Shaping a nanobody against 7,8-dihydroneopterin aldolase

Our starting design is a nanobody that sits against helices and adjoining loops of 7,8-dihydroneopterin aldolase from the PVC group. Every structure and binding effect here is computed by a prediction model, not measured in a laboratory.

Target: MESKMDRIFIVDLKVMSLIGVYPEERESPQPLLINVALSCDLHAAGQSDVLEDTIDYHQLERSIVALVEESQVELLEVLAEQIAVLGLADMRVKEVVVRIEKTGALDASRAAAVEVIREQR

Starting binder: QVQLVESGGGLVQPRGSLRLSCAASGFKGRIIVVSWYRQAPGKEREMVSTIWLIDGNTNYSDSVKGRFTISRDNAKNTVYLHMNSLKPEDTAVYYCNALDSGGIPWGQGTQVTVSS

This is the structural model for those sequences.
């Protein structure tokens, strides 16, 4: 897809989460590394210098942290879906890409990761 | 499990007002975001308004800006949609949807009919 839409990023959000199916994973939070890309038109904010004309990425970050820290889900895919819902909660976001890395998950790899792409409807 | 129940719909005259309620019940959990959607007959469901419960910020579709207000009552675990200056094109079933740490529940919907 050759979209030329502007984007806003949340880069390398580090948060602790109960995640995974194994018993030890249900008892101790693990670090997750989260990256979010929001496709949206930034032209108005670039002209007006008014926060209301852009996506409030601080609000989004705080919401993601709150969701993830309280999460009891087992699969990264479920968490990624929920974060995508947060990204699309602002109607001006046309597409969200959520990537979650479980950095402590594997012995021979740096991380296990999922990435989901969801569009505004 | 979190459940959402919409209420407050009904028949109203043009330029009238209604207040819809989205009452949450169920387990302990922090509801992060609540959105109102609507679906008119033969059309796709569309987002109308959103409230972010962490800070109370709100968002509105262009079709309802200035006429609708979303608000919350934390004590009652309820989100409201205050609809003013209603038009026949606002006729639809209105649904609320929430993001909670345990899921993404939907309500069953409440009918709003604006006579022409």
């Amino acid at each position: 897809m050759e979209s030329k839409m502007d984007r806003i990023f949340i880069v390398d959000l580090k948060v602790m989460s109960l995640i995974g199916v194994y018993p030890e994973e249900r008892e101790s939070p693990q670090p997750l590394l989260i990256n979010v890309a929001l496709s949206c038109d930034l032209h108005a904010a670039g002209q007006s210098d008014v926060l209301e004309d852009t996506i409030d990425y601080h609000q989004l970050e705080r919401s993601i942290v709150a969701l993830v820290e309280e999460s009891q889900v087992e699969l990264l895919e479920v968490l990624a879906e929920q974060i995508a819902v947060l990204g699309l909660a602002d109607m001006r976001v046309k597409e969200v890409v959520v990537r979650i890395e479980k950095t402590g998950a594997l012995d021979a790899s740096r991380a296990a990761a999922v990435e989901v792409i969801r569009e505004q409807r | 499990q979190v459940q959402l129940v919409e209420s407050g719909g009904g028949l109203v005259q043009p330029r009238g007002s209604l207040r819809l309620s989205c009452a949450a019940s169920g387990f302990k959990g922090r509801i992060i975001v609540v959105s109102w959607y609507r679906q008119a007959p033969g059309k796709e469901r569309e987002m109308v308004s959103t409230i972010w419960l962490i800070d109370g910020n709100t968002n509105y579709s262009d079709s309802v800006k200035g006429r609708f207000t979303i608000s919350r009552d934390n004590a009652k675990n309820t989100v409201y949609l205050h609809m003013n200056s209603l038009k026949p094109e606002d006729t639809a079933v209105y649904y609320c949807n929430a993001l909670d740490s345990g899921g993404i529940p939907w309500g069953q919907g409440t009918q709003v009919t604006v006579s022409s």

Numbering runs sequentially along each chain, following no antibody scheme. Binder Ile32 and Val33 in CDR1, Trp52 in CDR2 and Leu99 in CDR3 cover a largely nonpolar target patch that includes Ala66, Leu67, Leu86 and Ala89. Binder Thr50 hydrogen-bonds to the backbone of that Ala89, while binder Arg30 and Asp55 form salt bridges with target Glu70 and Arg62, respectively. All substitutions are in the binder, and each mutant is built on and compared with the best design so far, the baseline.

True or false: R30M with S101E weakens predicted binding?

Result: True, and greatly. Methionine cannot keep the salt bridge to target Glu70, and binder Glu101 only grazes that residue, where serine lay snugly. Removing a positive charge and adding a negative one near an acid plausibly hurts.

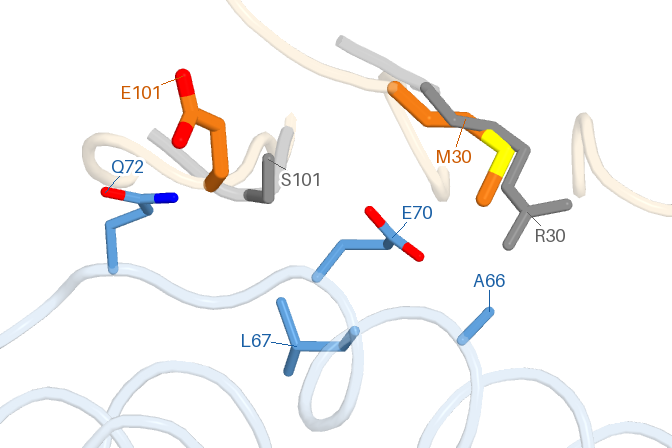
R30M and S101E near target Ala66 and Glu70, with old side chains gray, new ones orange and target residues blue. Throughout, dashed lines are the polar contacts of just the one model drawn; the text follows the consensus of the predictions, so the two can differ.

How does N59I with G103N stack up against the baseline?

Result: Behind it in predicted binding. Binder Ile59 keeps target Asp90 but loses Met91, and binder Asn103 finds no stable partner. Contacts with target Arg62, Ser63 and Leu67 also fall away, perhaps outweighing a new one with Arg121.

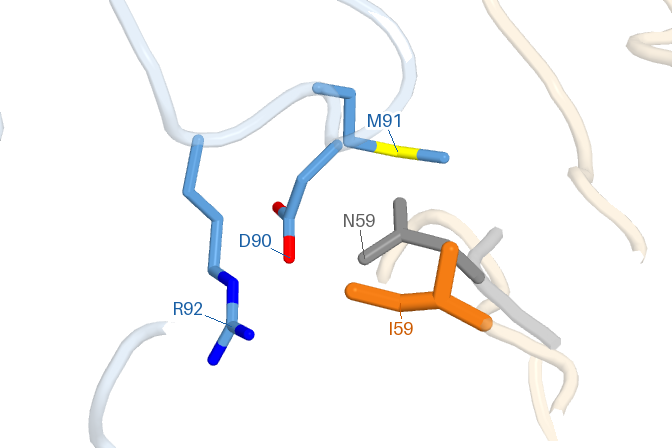
N59I beside target Asp90 and Met91.

Is the mutant with V33L and W52F predicted to be the better binder?

Result: Yes, and it becomes the baseline. The longer leucine reaches target Ala89 as well as Leu86, while phenylalanine keeps target Gln59 and Ala89 and adds Ser63. Together they seem to fit the patch more closely, though we cannot divide the credit.

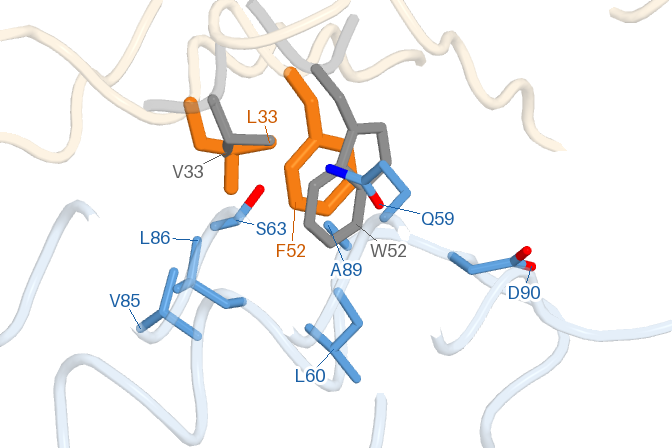
V33L and W52F among target Gln59, Ser63, Leu86 and Ala89.

True or false: S101A makes a weaker binder?

Result: False; predicted binding barely shifts, so the baseline stays. Alanine rests on target Glu70 as serine does, suggesting the hydroxyl is dispensable here.

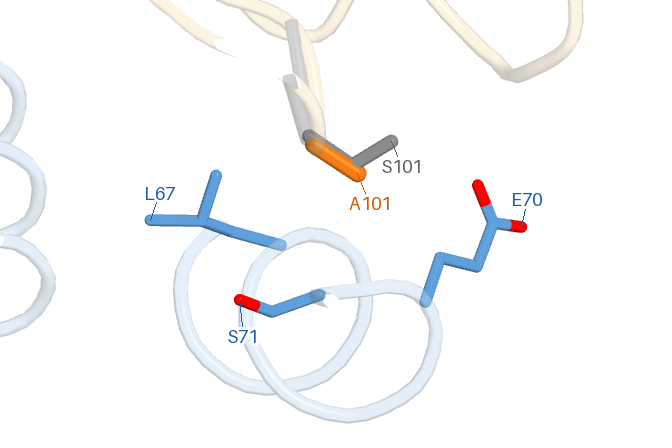
S101A beside target Glu70.

How does D100Q with S101Q compare with the baseline?

Result: Roughly level in the prediction, and neither is kept. Binder position 100 still only brushes target Leu67 and Gln82. Binder Gln101 lies against target Glu70, so a longer neutral side chain apparently fits.

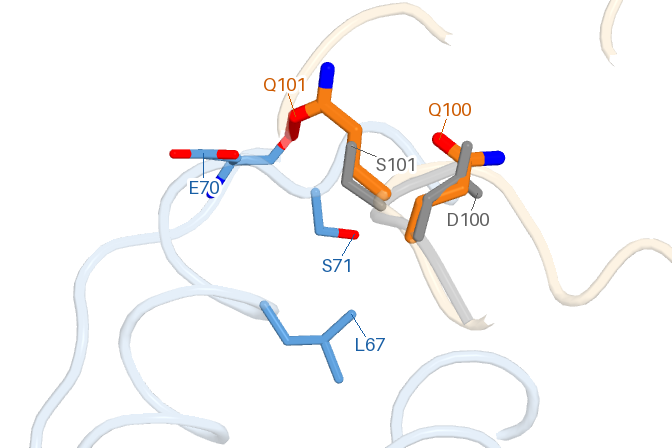
D100Q and S101Q near target Leu67 and Glu70.

Is R30G with I104L predicted to bind better?

Result: No, comparably. The salt bridge to target Glu70 disappears, and binder Leu104 leaves target Gln82 to skim Val85. A new backbone hydrogen bond between binder Ser101 and target Gln72 may compensate.

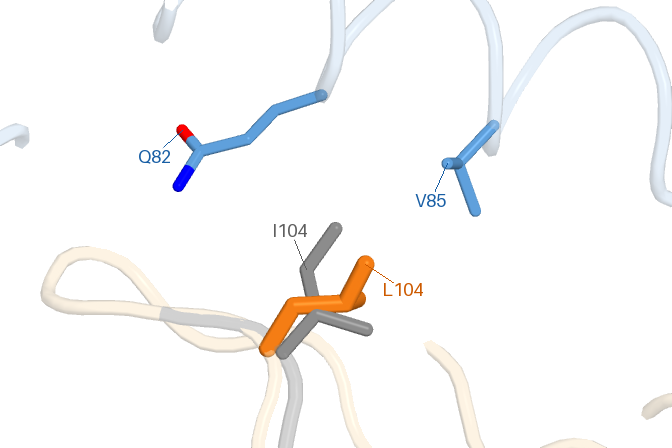
I104L near target Gln82 and Val85.

True or false: I32G with F52Q weakens binding?

Result: True, it is predicted to be far weaker. Glycine gives up isoleucine's hold on target Ser63, Ala66, Leu67 and Leu86. Glutamine trades the ring's packing for a hydrogen bond to target Ser63, probably a poor return for so much uncovered nonpolar surface.

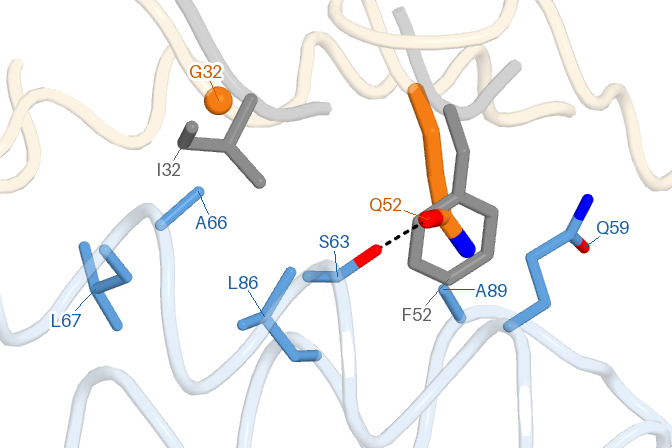
I32G and F52Q near target Ser63, Ala66, Leu67 and Leu86.

Where does R30Q with F52S stand against the baseline?

Result: Behind it, as modelled. Neither new residue holds on to the target, and binder Ile32 slips off target Ser63 and Leu86. Since another mutant tolerates losing binder Arg30, the missing ring is the likelier cause.

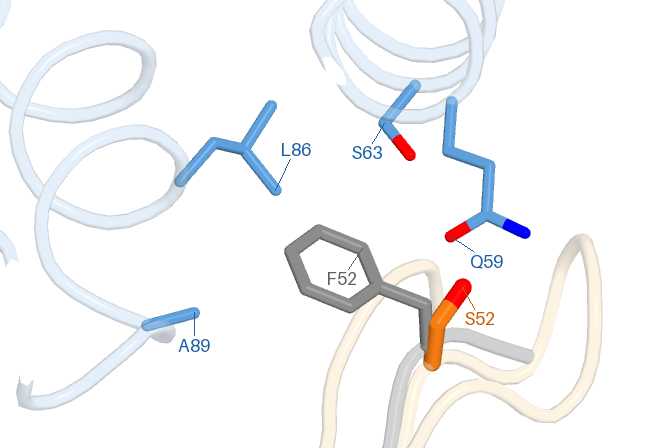
F52S facing target Gln59, Ser63 and Ala89.

Does D55H with G103S give a better predicted binder?

Result: No, a comparable one. Histidine stays against target Gln59 but loses the salt bridge to Arg62, while binder position 103 remains marginal. A new salt bridge from binder Glu44 to target Arg121 may offset the loss.

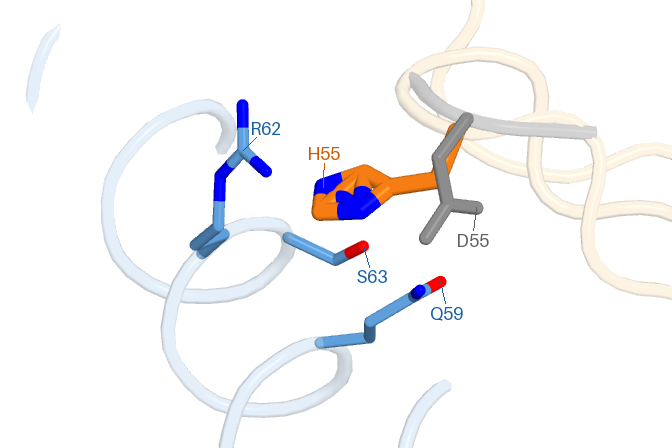
D55H beside target Gln59 and Arg62.

True or false: R30P with G102S loosens binding?

Result: False; computed binding hardly moves. The salt bridges to target Glu70 and Arg62 both go, while binder Ser102 and the Ser101 backbone engage target Gln72. Those bridges therefore look replaceable.

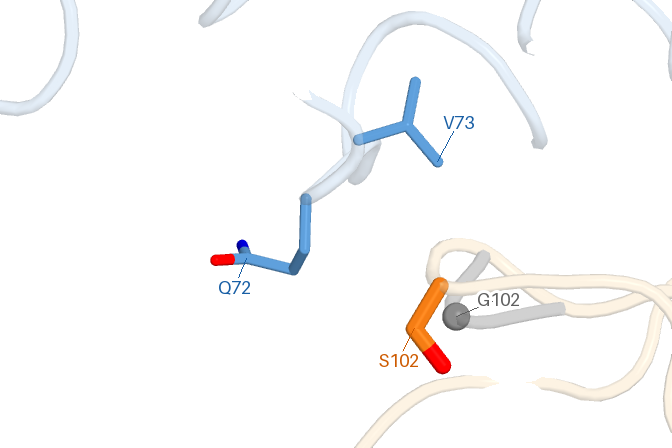
G102S beside target Gln72 and Val73.

How does N57H fare against the baseline?

Result: Ahead in predicted binding, and we carry it forward. Histidine lies against target Gln59, as asparagine does, but its ring may offer a broader surface. Elsewhere, binder Phe52 gains target Leu86 and binder Leu99 gains target Val85, so the benefit may be partly indirect.

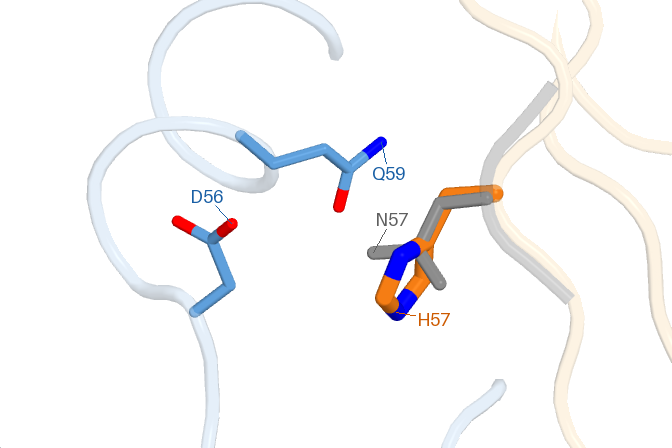
N57H near target Asp56 and Gln59.

Is T50Y with D55T predicted to improve binding?

Result: No, it is far worse. The model cannot place this mutant reliably, so its contacts are unknown. Tyrosine may be too bulky where threonine bonds to the backbone of target Ala89, though the charge pairing with target Arg62 is removed too.

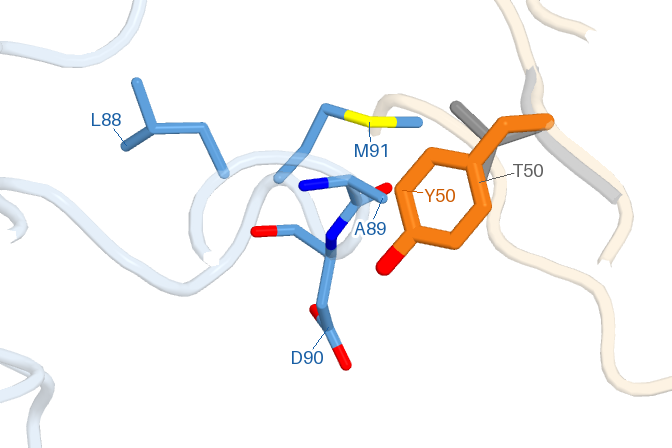
T50Y laid onto the earlier design's pose, near target Ala89 and Asp90.

True or false: N59E makes binding weaker?

Result: True, much weaker in the prediction. A negative charge replaces a neutral amide beside target Asp90, making repulsion the likely cause. Binder Thr50 also loses its hydrogen bond to target Ala89, and binder Ile32 and Leu33 shed some packing.

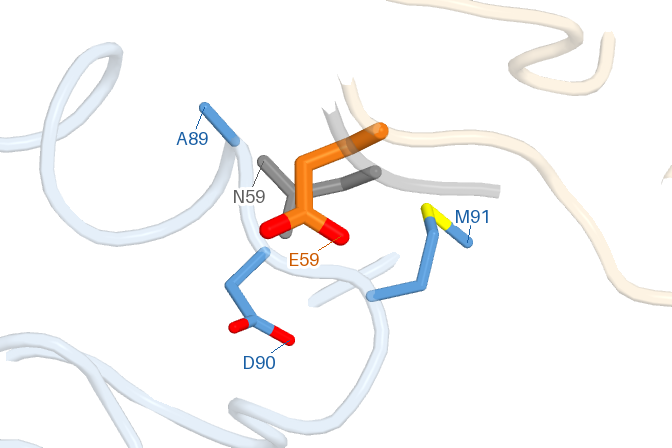
N59E beside target Ala89 and Asp90.

How does R30S with S101T stack up?

Result: About level in modelled binding, so neither is adopted. Binder Ser30 replaces the salt bridge to target Glu70 with a hydrogen bond, and binder Thr101 touches target Leu67 and Glu70. Small polar residues seem acceptable here.

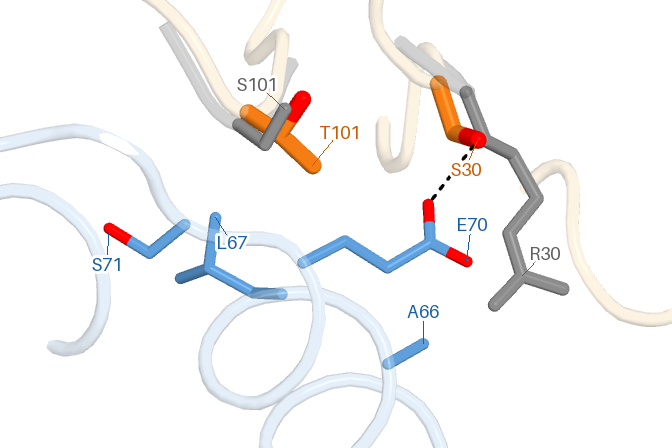
R30S and S101T around target Leu67 and Glu70.

Is I32L with L99H expected to bind better?

Result: No, far worse, and the binder shifts position. Its residue 32 moves from the central patch to target Gln82 and Val85, while its His99 keeps only Val85. A polar ring may suit this surface poorly, but leucine's different branching could also matter.

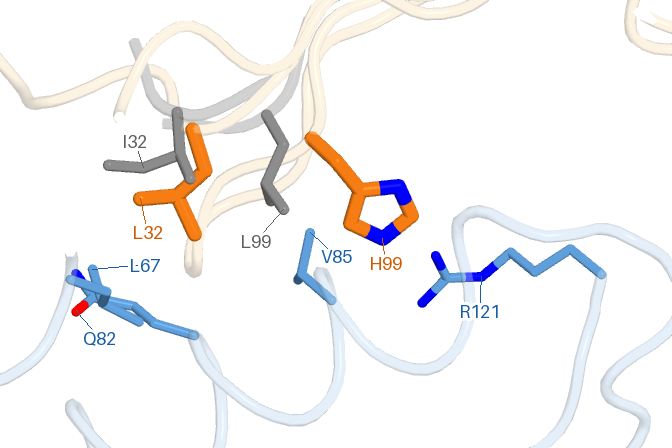
I32L and L99H near target Gln82 and Val85, with the old binder laid onto the new pose.

True or false: I54L weakens the binder?

Result: False; predicted binding is much the same. Leucine keeps target Arg62 but leaves Ser63. Binder Ser101 and Ile104 lose contacts, perhaps balanced by a hydrogen bond from binder Asn59 to the backbone of target Ala89.

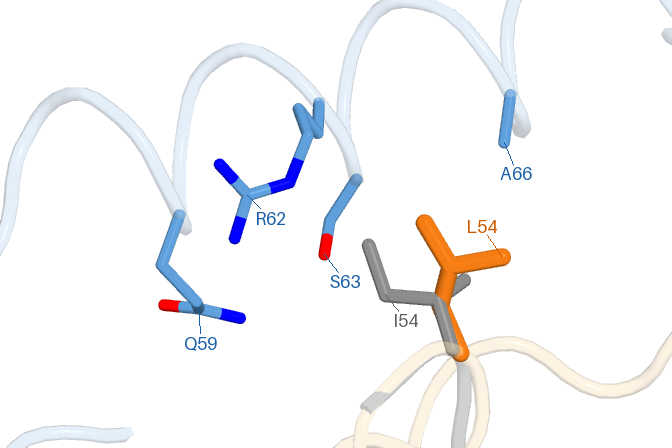
I54L beside target Arg62 and Ser63.

How does G29S with D100S compare with the baseline?

Result: It is predicted to be ahead, and both substitutions stay. Binder Ser29 newly grazes target Glu70, and binder Ser100 only brushes target Leu67 and Gln82, as aspartate does. That explains little, but CDR3 may settle differently: its Ser101 now rests on target Ser71 instead of Glu70 and makes a backbone hydrogen bond to target Gln82.

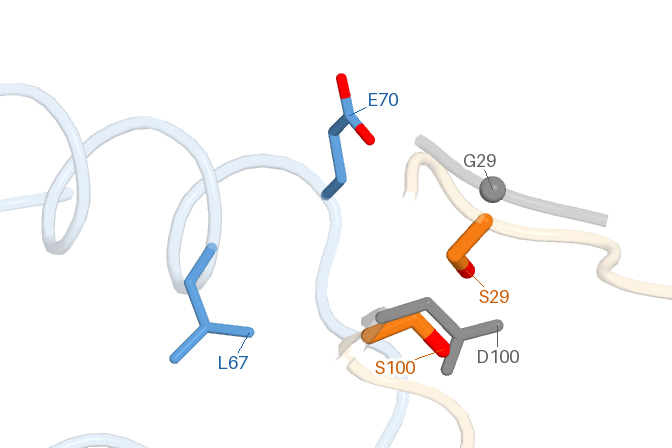
G29S and D100S near target Leu67 and Glu70.

Is T50F with L99N predicted to be the better binder?

Result: No, it is predicted to be far worse, and it takes a different pose. Phenylalanine touches target Ala89 without threonine's hydrogen bond, and asparagine keeps target Val85 but loses Gln82 and Leu86. Either loss could unseat the binder.

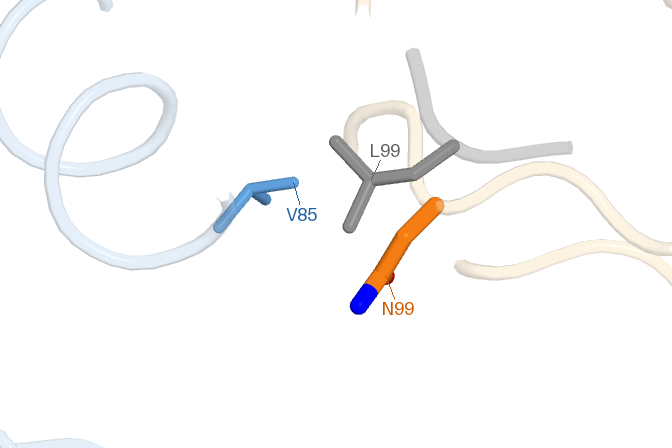
L99N near target Val85, with the old binder laid onto the new pose.

True or false: F52W with S101E makes a weaker binder?

Result: True, far weaker as computed. Tryptophan loses target Ser63 and Leu86, glutamate lands against target Glu70, and binder Arg30 loses its salt bridge there. Both mutants carrying S101E fall sharply, which suggests charge repulsion, although neither isolates it.

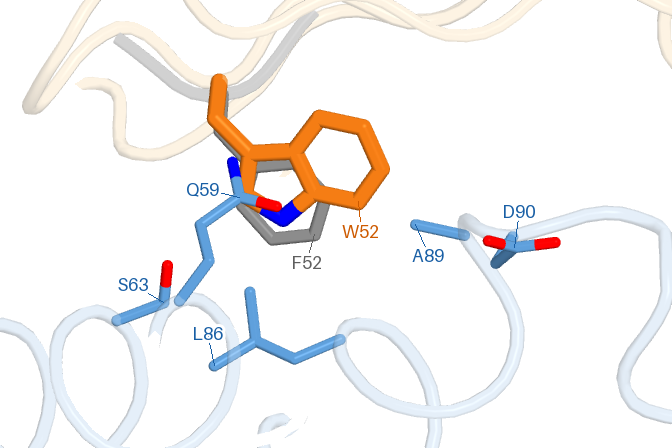
F52W among target Gln59, Ser63, Leu86 and Ala89.

The best design carries G29S, V33L, W52F, N57H and D100S. It is predicted to bind far better than the start, with a confidently modelled interface.

Final binder: QVQLVESGGGLVQPRGSLRLSCAASGFKSRIILVSWYRQAPGKEREMVSTIFLIDGHTNYSDSVKGRFTISRDNAKNTVYLHMNSLKPEDTAVYYCNALSSGGIPWGQGTQVTVSS

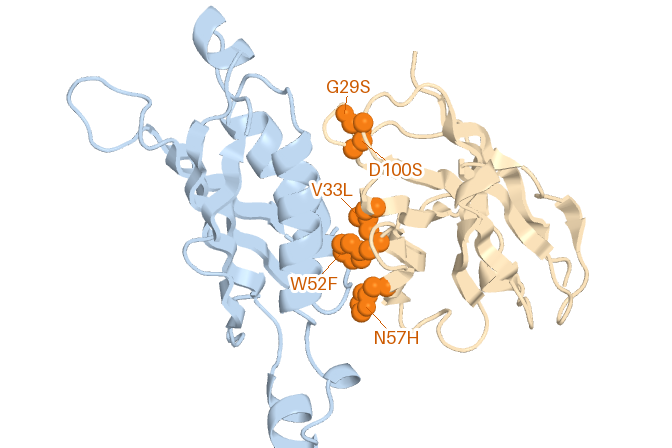
The final complex, with the target pale blue, the binder pale orange and changed side chains as orange spheres.

What, then, does this target want? The predictions favor a nonpolar binder core of Ile32, Leu33, Phe52 and Leu99 gathered around target Leu86. Beside it they favor a small binder Thr50 bonded to the backbone of target Ala89, binder His57 on target Gln59, and neutral binder Asn59 by target Asp90. Serines at binder positions 29 and 100 help as a pair, while positions 30, 54 and 55 allow some variety. The predictions argue against shrinking the core or making it polar, against aromatic bulk at binder position 50, and against negative charge at position 59 and probably 101.